# Substitutions in a nanobody against a Lactobacillaceae PDDEXK-like protein

The target was a putative exodeoxyribonuclease 8 PDDEXK-like domain-containing protein from Lactobacillaceae.

Target sequence: MAKRYMSNSVYQYFLKCEANALFNLENPSIDEEPATPLLVGNYVHSYFESVESHESFVNKYSQFKNSSGKVKDLIHTKKGLRSDFQTAENMIKRLDDDDLFQYFYNDEDCEKESIVTGNMFGVPWKGKIDSLNVQKGYFCDIKTVDDLNKKHWSVDDHQWVSFFKDRHYATQMGMYKKMLQGMYHKPFSCYVFAVDKTQGNGLAAIEVPFEDMTEAVTSVEEHLPRVVQVEKHEAEPTRCEHCEYCKSTRQLTGFITDPEELIY

Starting nanobody (VHH), numbered sequentially along the chain: QVKLQESGGGLVQPGGSLRLSCASSVPISDFSAMGWYRQAPGKQRELVAGIIRNGYTIYADSVKGRFTISRDDAKNTVFLQMNSLTTEDTAVYYCNARNTRRRRREKYWGQGTQVTVSS

This is the structural model for those sequences.
């Protein structure tokens, strides 16, 4: 029996829409072409992993073969790099030229793209750490974002929040920290280096607060039993009613008499 | 050729202070970071303090609040002010300078200066 791991991304999908998350978990897409933002992120991550990793990434997606055998260059046009990957190159240069980033991310004791696992609240959990320094007790994560300065409305918090809070990065980092402490029995600091896709390629270096990670991990402990129940079909998944999955599977239950109810 | 020369070590009583200097043969702005490491007998070399080209400072937990690293680009020198010294601070202190990129690392070390804290 293959061991199934929970991850931060799967967990977050369940919090957004249990019905959609469960469907995707049981019907994994083997679609041939990854979304462009994922490719851009991995373009950047592979660059900072190694020359060999980056060359392998570029070669793979320059000759991408779909399930029908058709070959596409997802990275280049005849004129050179596609604009999304020229943006990725600009983001790389901004990080590569930054001394603070280099000091932490590329320390000689760092291991790149390290798998971390743990039994988190009775559930096998898995993550991948961009740069891990076990000896010096820290780990780093690169985030590529659209705009570091854009504010995001949080329905749950009833306020405008940063990209960091909007994407729940304290949850991801807190779970990684807790798994590392279980594996190595020592404390770890977490450093997030963010670069944006704006023309100026803004940078941020974030030391993730211990309190924020602790709160986020406590929230995982609180909500994970429900996620597991839904995953095991021991509870009916909740429907958000506004994602594409909910829209496409919705059954009519009666008539509305006020069409303005359709906007949200 | 890059040379780093430490000075300022010596014998001091517990509670005392010392100031270490690390003079560089080249502009210290050429390095992405500089710092101080120490090695006590029978122990591994450990980071004491670091300073990034932009002035950001890093300290080991054991010295935070007692030690201060600083740089003077005009003098091509990095300093370590050591206050409230204890016998556990006894070690050879090494100046370090480095450039770090992806998998390329250039590191330079001084010859070390002895700091002895004893009553």
């Amino acid at each position: 029996m293959a061991k199934r791991y929970m991850s931060n991304s799967v967990y977050q999908y369940f919090l957004k829409c249990e019905a959609n998350a469960l469907f995707n978990l049981e019907n994994p897409s083997i679609d041939e072409e990854p979304a462009t933002p994922l490719l851009v992120g991995n373009y950047v991550h592979s660059y900072f992993e190694s020359v060999e990793s980056h060359e392998s990434f570029v070669n793979k997606y320059s000759q991408f073969k779909n399930s029908s055998g058709k070959v596409k260059d997802l990275i280049h046009t005849k004129k050179g790099l596609r604009s999304d990957f020229q943006t990725a190159e600009n983001m790389i240069k901004r990080l590569d030229d930054d001394d603070l980033f280099q000091y932490f991310y590329n320390d000689e004791d760092c291991e790149k793209e390290s798998i971390v696992t743990g039994n988190m609240f009775g559930v096998p959990w898995k993550g991948k750490i961009d740069s891990l320094n076990v000896q010096k007790g820290y780990f780093c994560d690169i985030k590529t974002v659209d705009d570091l300065n854009k504010k995001h409305w949080s329905v749950d918090d009833h306020q405008w929040v940063s990209f960091f809070k909007d994407r729940h990065y304290a949850t991801q980092m807190g779970m990684y920290k807790k798994m590392l402490q279980g594996m190595y029995h020592k404390p770890f600091s977490c450093y997030v280096f963010a670069v944006d896709k704006t023309q100026g390629n803004g940078l941020a270096a974030i030391e993730v607060p211990f309190e924020d990670m602790t709160e986020a991990v406590t929230s995982v402990e609180e909500h994970l039993p429900r996620v597991v129940q839904v995953e095991k079909h021991e509870a009916e998944p909740t429907r958000c009613e506004h994602c594409e999955y909910c829209k496409s599977t919705r059954q009519l239950t009666g008539f509305i008499t006020d069409p303005e109810e359709l906007i949200y | 050729q890059v040379k780093l020369q430490e000075s300022g070590g010596g014998l001091v009583q517990p509670g005392g202070s010392l100031r270490l200097s690390c003079a560089s043969s080249v502009p210290i702005s050429d390095f992405s970071a500089m710092g101080w490491y120490r090695q006590a007998p029978g122990k591994q070399r450990e980071l004491v303090a670091g300073i990034i080209r932009n002035g950001y400072t890093i300290y080991a937990d054991s010295v935070k609040g007692r030690f201060t690293i600083s740089r003077d680009d005009a003098k091509n020198t990095v300093f370590l002010q050591m206050n409230s010294l204890t016998t556990e601070d006894t070690a050879v202190y090494y100046c370090n300078a480095r450039n770090t990129r992806r998998r390329r690392r250039e590191k330079y070390w001084g010859q070390g200066t002895q700091v002895t804290v004893s009553s």

All structures and changes in binding described here were predicted, and none was measured.

## Gly50→Lys

Gly50, in the binder's CDR2, only grazed target Tyr103. With lysine there, predicted affinity fell, and the starting design remained the parent sequence. The candidate could not be placed confidently on the target, so crowding by the long, charged side chain was only a possible explanation.

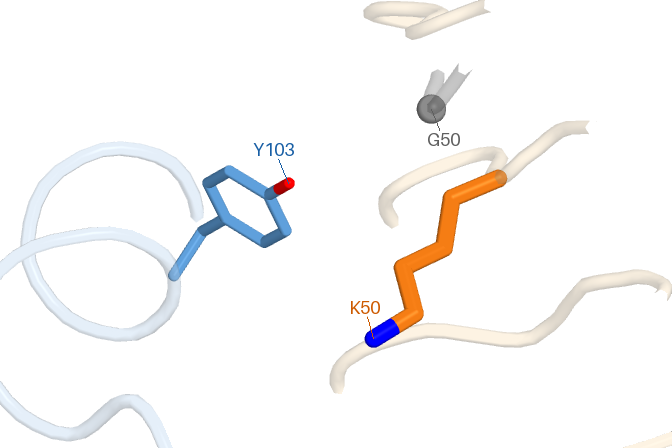
Gly50→Lys beside target Tyr103, with the old residue in gray, the new one in orange and the target in blue. Here and below, any dashes link polar atoms that lie close in one sampled model; only those that persist from model to model count as bonds in the text.

## Arg105→Thr

Arg105 in CDR3 lay against target Asn106 and hydrogen-bonded to its backbone, but also sat near the positive charge of target Lys112. Threonine made the modelled interaction stronger and was carried forward. It only brushed Asn106, suggesting that relief from charge repulsion outweighed the lost hydrogen bond.

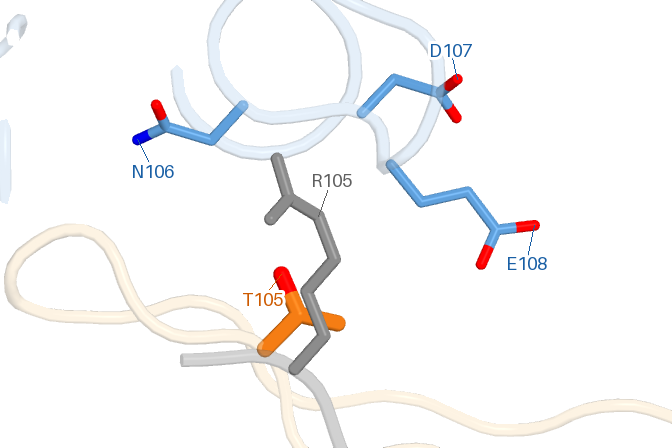
Arg105→Thr with target Asn106, Asp107 and Glu108.

## Arg103→Ile

The binder's Arg103, in CDR3, rested on target Tyr47 and Val51 and hydrogen-bonded to the Tyr47 backbone. Isoleucine was predicted to be deleterious and was not kept.

It lay against target Phe48 and Ser50 instead. Binder Arg102 picked up contacts with target Tyr47 and Asn106, while binder Tyr56 lost target Phe104. An isoleucine side chain cannot donate a hydrogen bond, which may have let the loop settle less favorably.

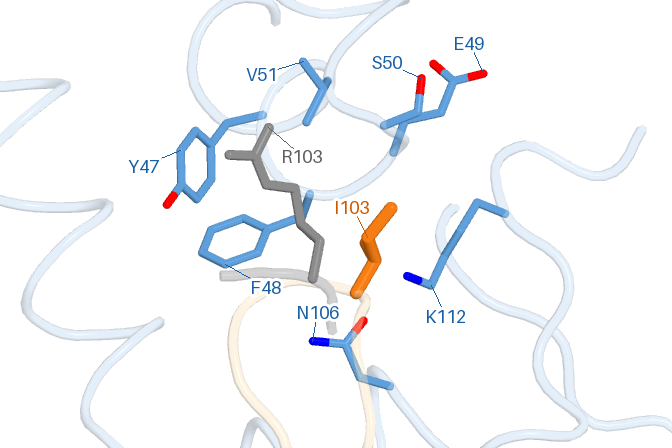
Arg103→Ile with target Tyr47 through Val51, Asn106 and Lys112.

## Tyr56→Lys

Tyr56 in CDR2 covered the hydrophobic target residues Leu100 and Phe104. Predicted affinity was lower with lysine, so tyrosine stayed. The lysine made only glancing contact with Leu100, and its flexible, charged chain was probably a poor replacement for a broad ring on this nonpolar patch.

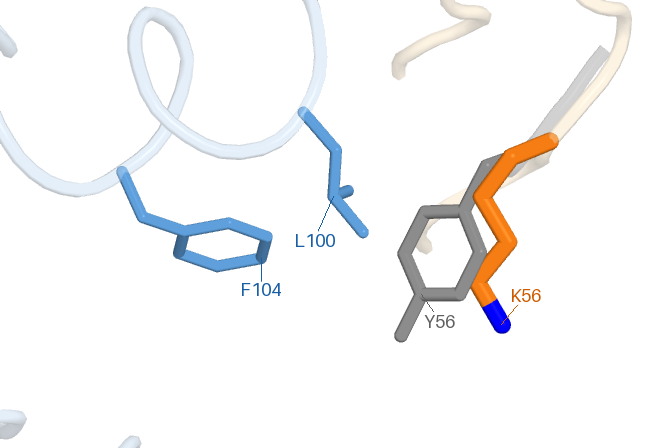
Tyr56→Lys with target Leu100 and Phe104.

## Tyr56→Gly

This candidate removed the same ring from target Leu100 and Phe104, leaving no side chain. The modelled interaction became much weaker, and the parent sequence was retained. Glycine made no consistent contact with the target. Together with the lysine result, this suggested that burying the patch contributed substantially to predicted binding, although added backbone flexibility may also have mattered.

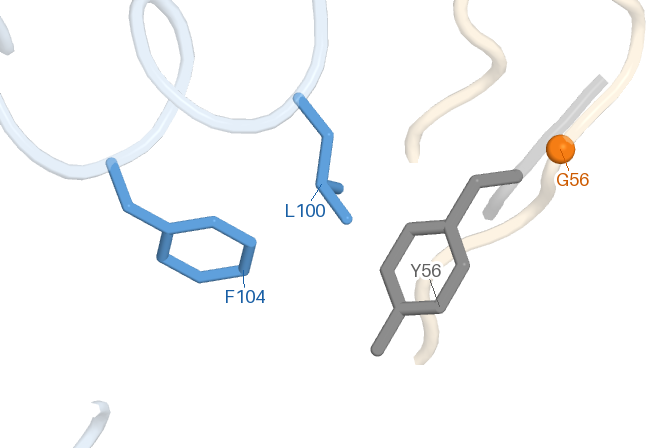
Tyr56→Gly with target Leu100 and Phe104.

## Arg53→Gln

Arg53 in CDR2 lay against target Asp99 and formed a salt bridge with it. Predicted affinity fell with glutamine, and the substitution was dropped. The shorter, neutral side chain scarcely reached Asp99, making loss of the charge pair the likely cause.

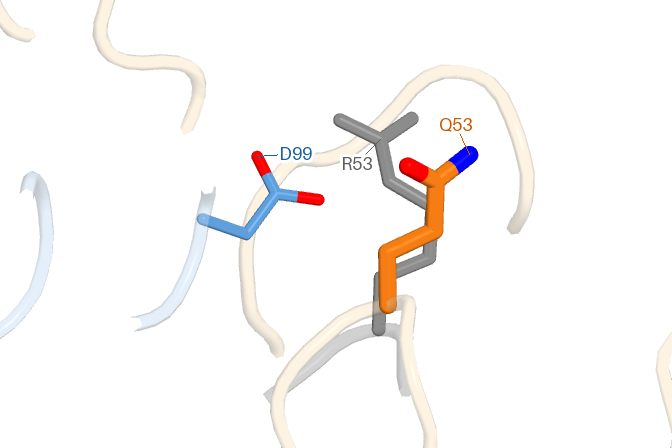
Arg53→Gln with target Asp99.

## Ser32→Asn

Ser32 in CDR1 also sat against target Asp99. Asparagine was predicted to be beneficial and joined Thr105 in the parent sequence. It touched the same target residue, so the contacts did not explain the gain. Its longer amide side chain may have offered a better polar fit to the carboxylate.

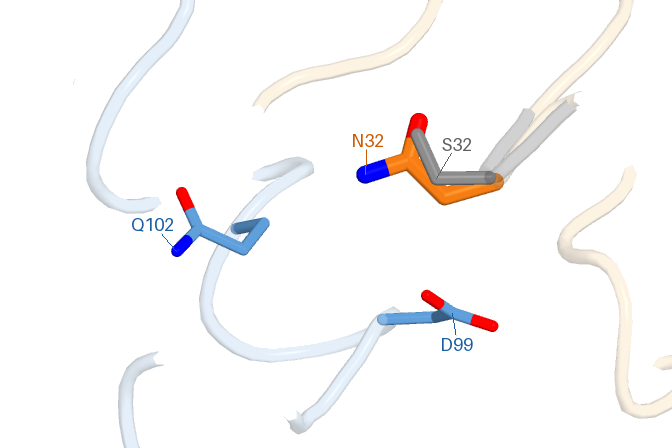
Ser32→Asn with target Asp99 and Gln102.

## Arg103→Ile alongside Asn32

In the updated parent sequence, binder Arg103 still contacted target Tyr47 and Val51 and bonded to the Tyr47 backbone. Isoleucine again lowered predicted affinity and was set aside. This time it rested on target Ser50, while binder Arg102 took over contact with Tyr47 and Val51. That rearrangement apparently did not make up for the original arginine.

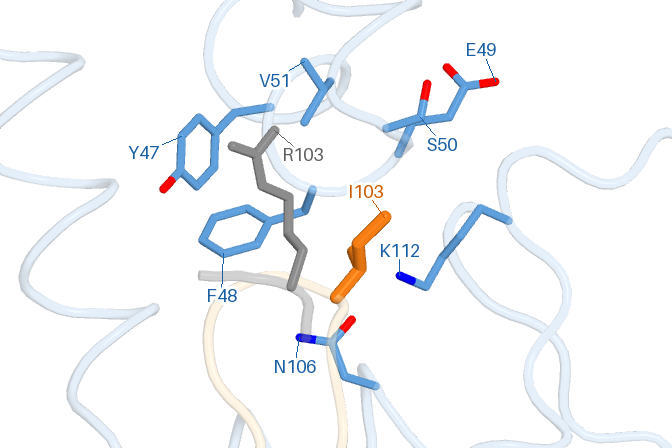
Arg103→Ile with target Tyr47 through Val51, Asn106 and Lys112.

## Ile52→Tyr

Ile52 in CDR2 nestled among target Asp99, Leu100 and Tyr103. With tyrosine, predicted affinity fell sharply, so isoleucine was retained. No reliable binding arrangement emerged for the candidate. The larger, rigid ring plausibly did not fit a space suited to a compact aliphatic side chain.

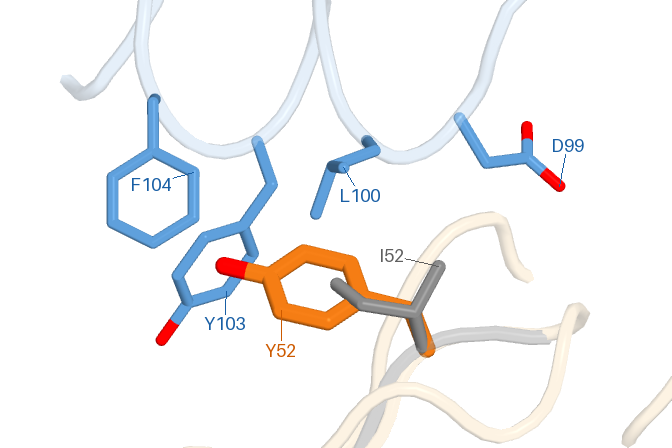
Ile52→Tyr laid onto the parent sequence's pose, with target Asp99, Leu100, Tyr103 and Phe104.

## Ile58→Phe

Ile58 in CDR2 leaned on target Tyr103. Phenylalanine made the modelled interaction far weaker and was not adopted.

The new ring touched both Tyr103 and Phe104 of the target, and binder Tyr37 gained a hydrogen bond to Tyr103. These added contacts did not account for the decline, though accommodating the bulky ring may have strained the surrounding interface.

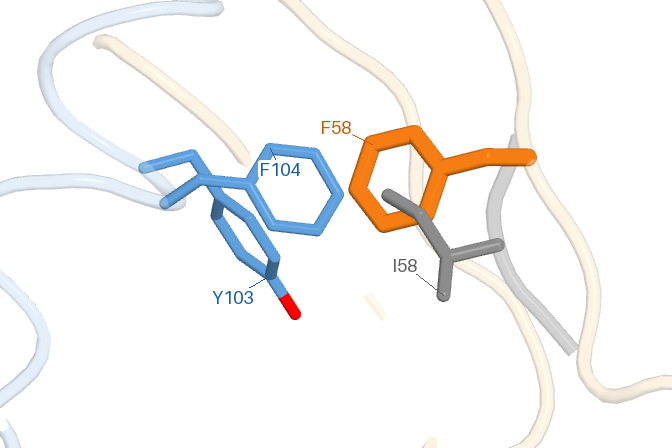
Ile58→Phe with target Tyr103 and Phe104.

## Arg103→Gly

This substitution deleted the CDR3 side chain that reached target Tyr47 and Val51. Predicted affinity was lower, and arginine stayed. Glycine only skimmed target Asn106. Like isoleucine, it lost the hydrogen bond to Tyr47 and its own contact with Tyr47 and Val51, suggesting that arginine's reach was useful here.

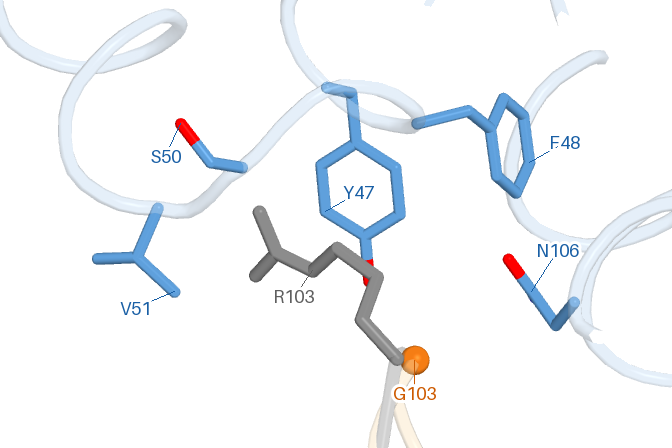
Arg103→Gly with target Tyr47, Phe48, Ser50, Val51 and Asn106.

## Arg102→Phe

Binder Arg102, in CDR3, hydrogen-bonded through its backbone to target Asp96. Phenylalanine was predicted to be roughly neutral, and the parent sequence was left unchanged. The backbone bond persisted, which probably explained why such a different side chain was tolerated.

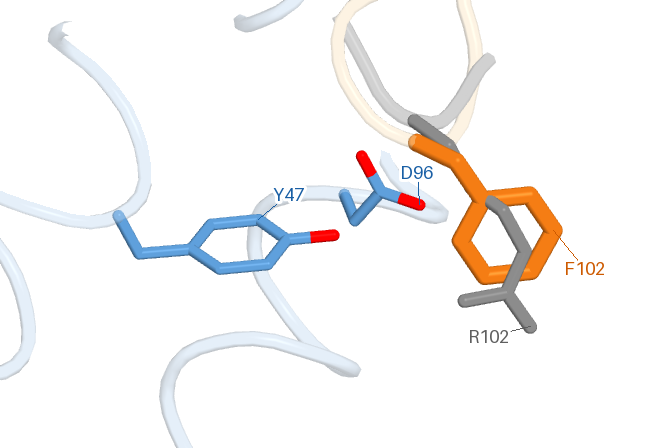
Arg102→Phe with target Tyr47 and Asp96.

## Ile58→Asp

This candidate placed an acidic residue where binder Ile58 met target Tyr103. Predicted affinity rose, and Asp58 entered the parent sequence beside Asn32 and Thr105.

Aspartate hydrogen-bonded to target Tyr103 and lay against both it and Phe104. Elsewhere, binder Asn32 no longer packed against target Asp99, though it was hydrogen-bonded to it, and binder Arg103 lost its bond to the backbone of target Tyr47. Since phenylalanine had touched the same aromatic pair, the gain more likely came from aspartate's compact size and direct hydrogen bond.

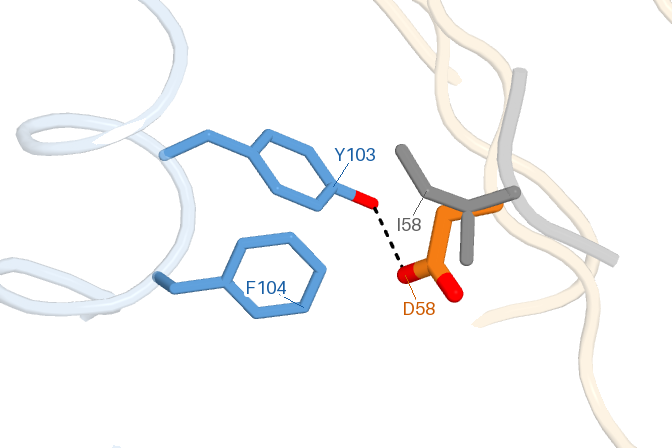
Ile58→Asp with target Tyr103 and Phe104.

## Gly50→Pro

Binder Gly50 still made only marginal contact with target Tyr103. Proline was predicted to be strongly deleterious and was discarded.

It pressed against Tyr103, while binder Asp58 lost both its hydrogen bond and its packing there. Binder Asn32 traded its bond to target Asp99 for simple contact, and binder Arg103 gained bonds to the target backbone at Tyr47 and Ser50. Proline may have displaced Asp58 or distorted CDR2. As with lysine, the result suggested little room for a side chain at position 50.

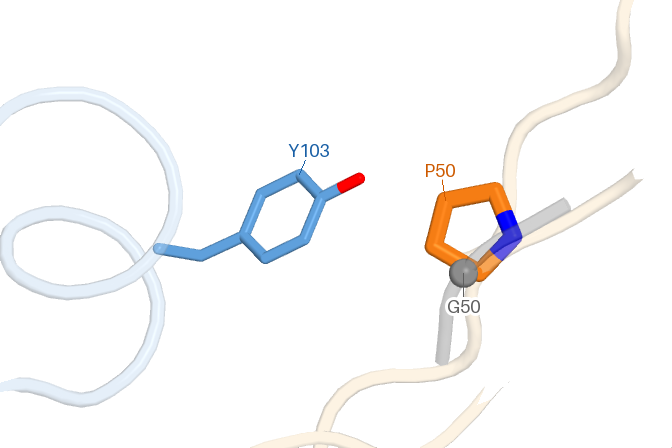
Gly50→Pro with target Tyr103.

## Arg101→Lys

Arg101 in CDR3 formed a salt bridge with target Asp97 while lying near the like-charged target Lys93. With lysine, predicted affinity was about the same, and arginine was kept. Lysine only lightly touched target Asp96 and Asp97. Losing the salt bridge may have been balanced by easing the repulsion.

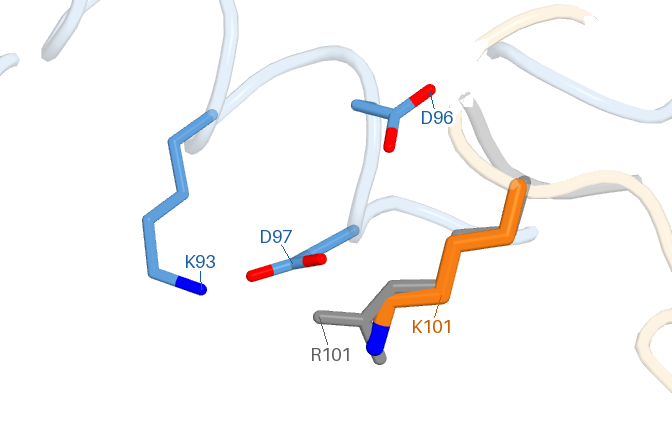
Arg101→Lys with target Lys93, Asp96 and Asp97.

## Ser32→Asn, Ile58→Asp and Arg105→Thr together

The best design carried these three substitutions. Its predicted affinity was far higher than the starting design's, and its interface was modelled with confidence.

Final sequence: QVKLQESGGGLVQPGGSLRLSCASSVPISDFNAMGWYRQAPGKQRELVAGIIRNGYTDYADSVKGRFTISRDDAKNTVFLQMNSLTTEDTAVYYCNARNTRRRRTEKYWGQGTQVTVSS

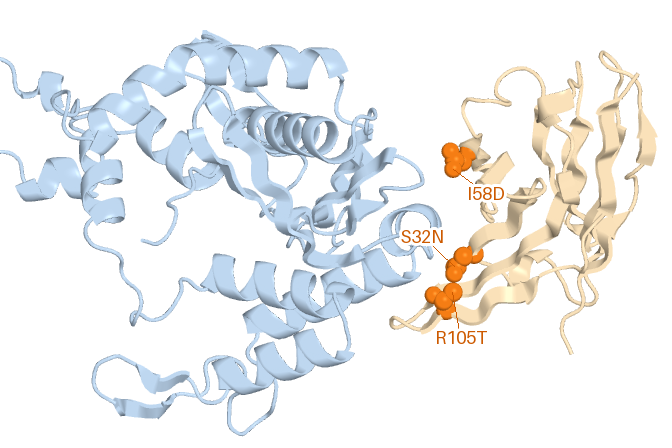
The final complex, with the target in pale blue, the binder in pale orange and the side chains changed from the start as orange spheres.

## What the predictions favored

The modelled interface centered on the target's helical residues Asp99, Leu100, Tyr103 and Phe104. The predictions favored a compact hydrophobic residue at binder position 52, an aromatic ring at 56 and a small hydrogen-bond acceptor at 58. Target Asp99 was best served by a positive charge at binder position 53 and asparagine at 32.

In CDR3, the predictions favored arginine's long reach at 103 and a small, neutral residue at 105, where arginine had approached target Lys112. Positions 101 and 102 each tolerated the one substitution tried. Binder Arg98 and Lys107 formed salt bridges with target Asp107 and Glu108, respectively, but their contributions went untested.

The predictions argued against replacing Gly50, putting bulky rings at 52 or 58, removing the ring at 56, or giving up the arginines at 53 and 103.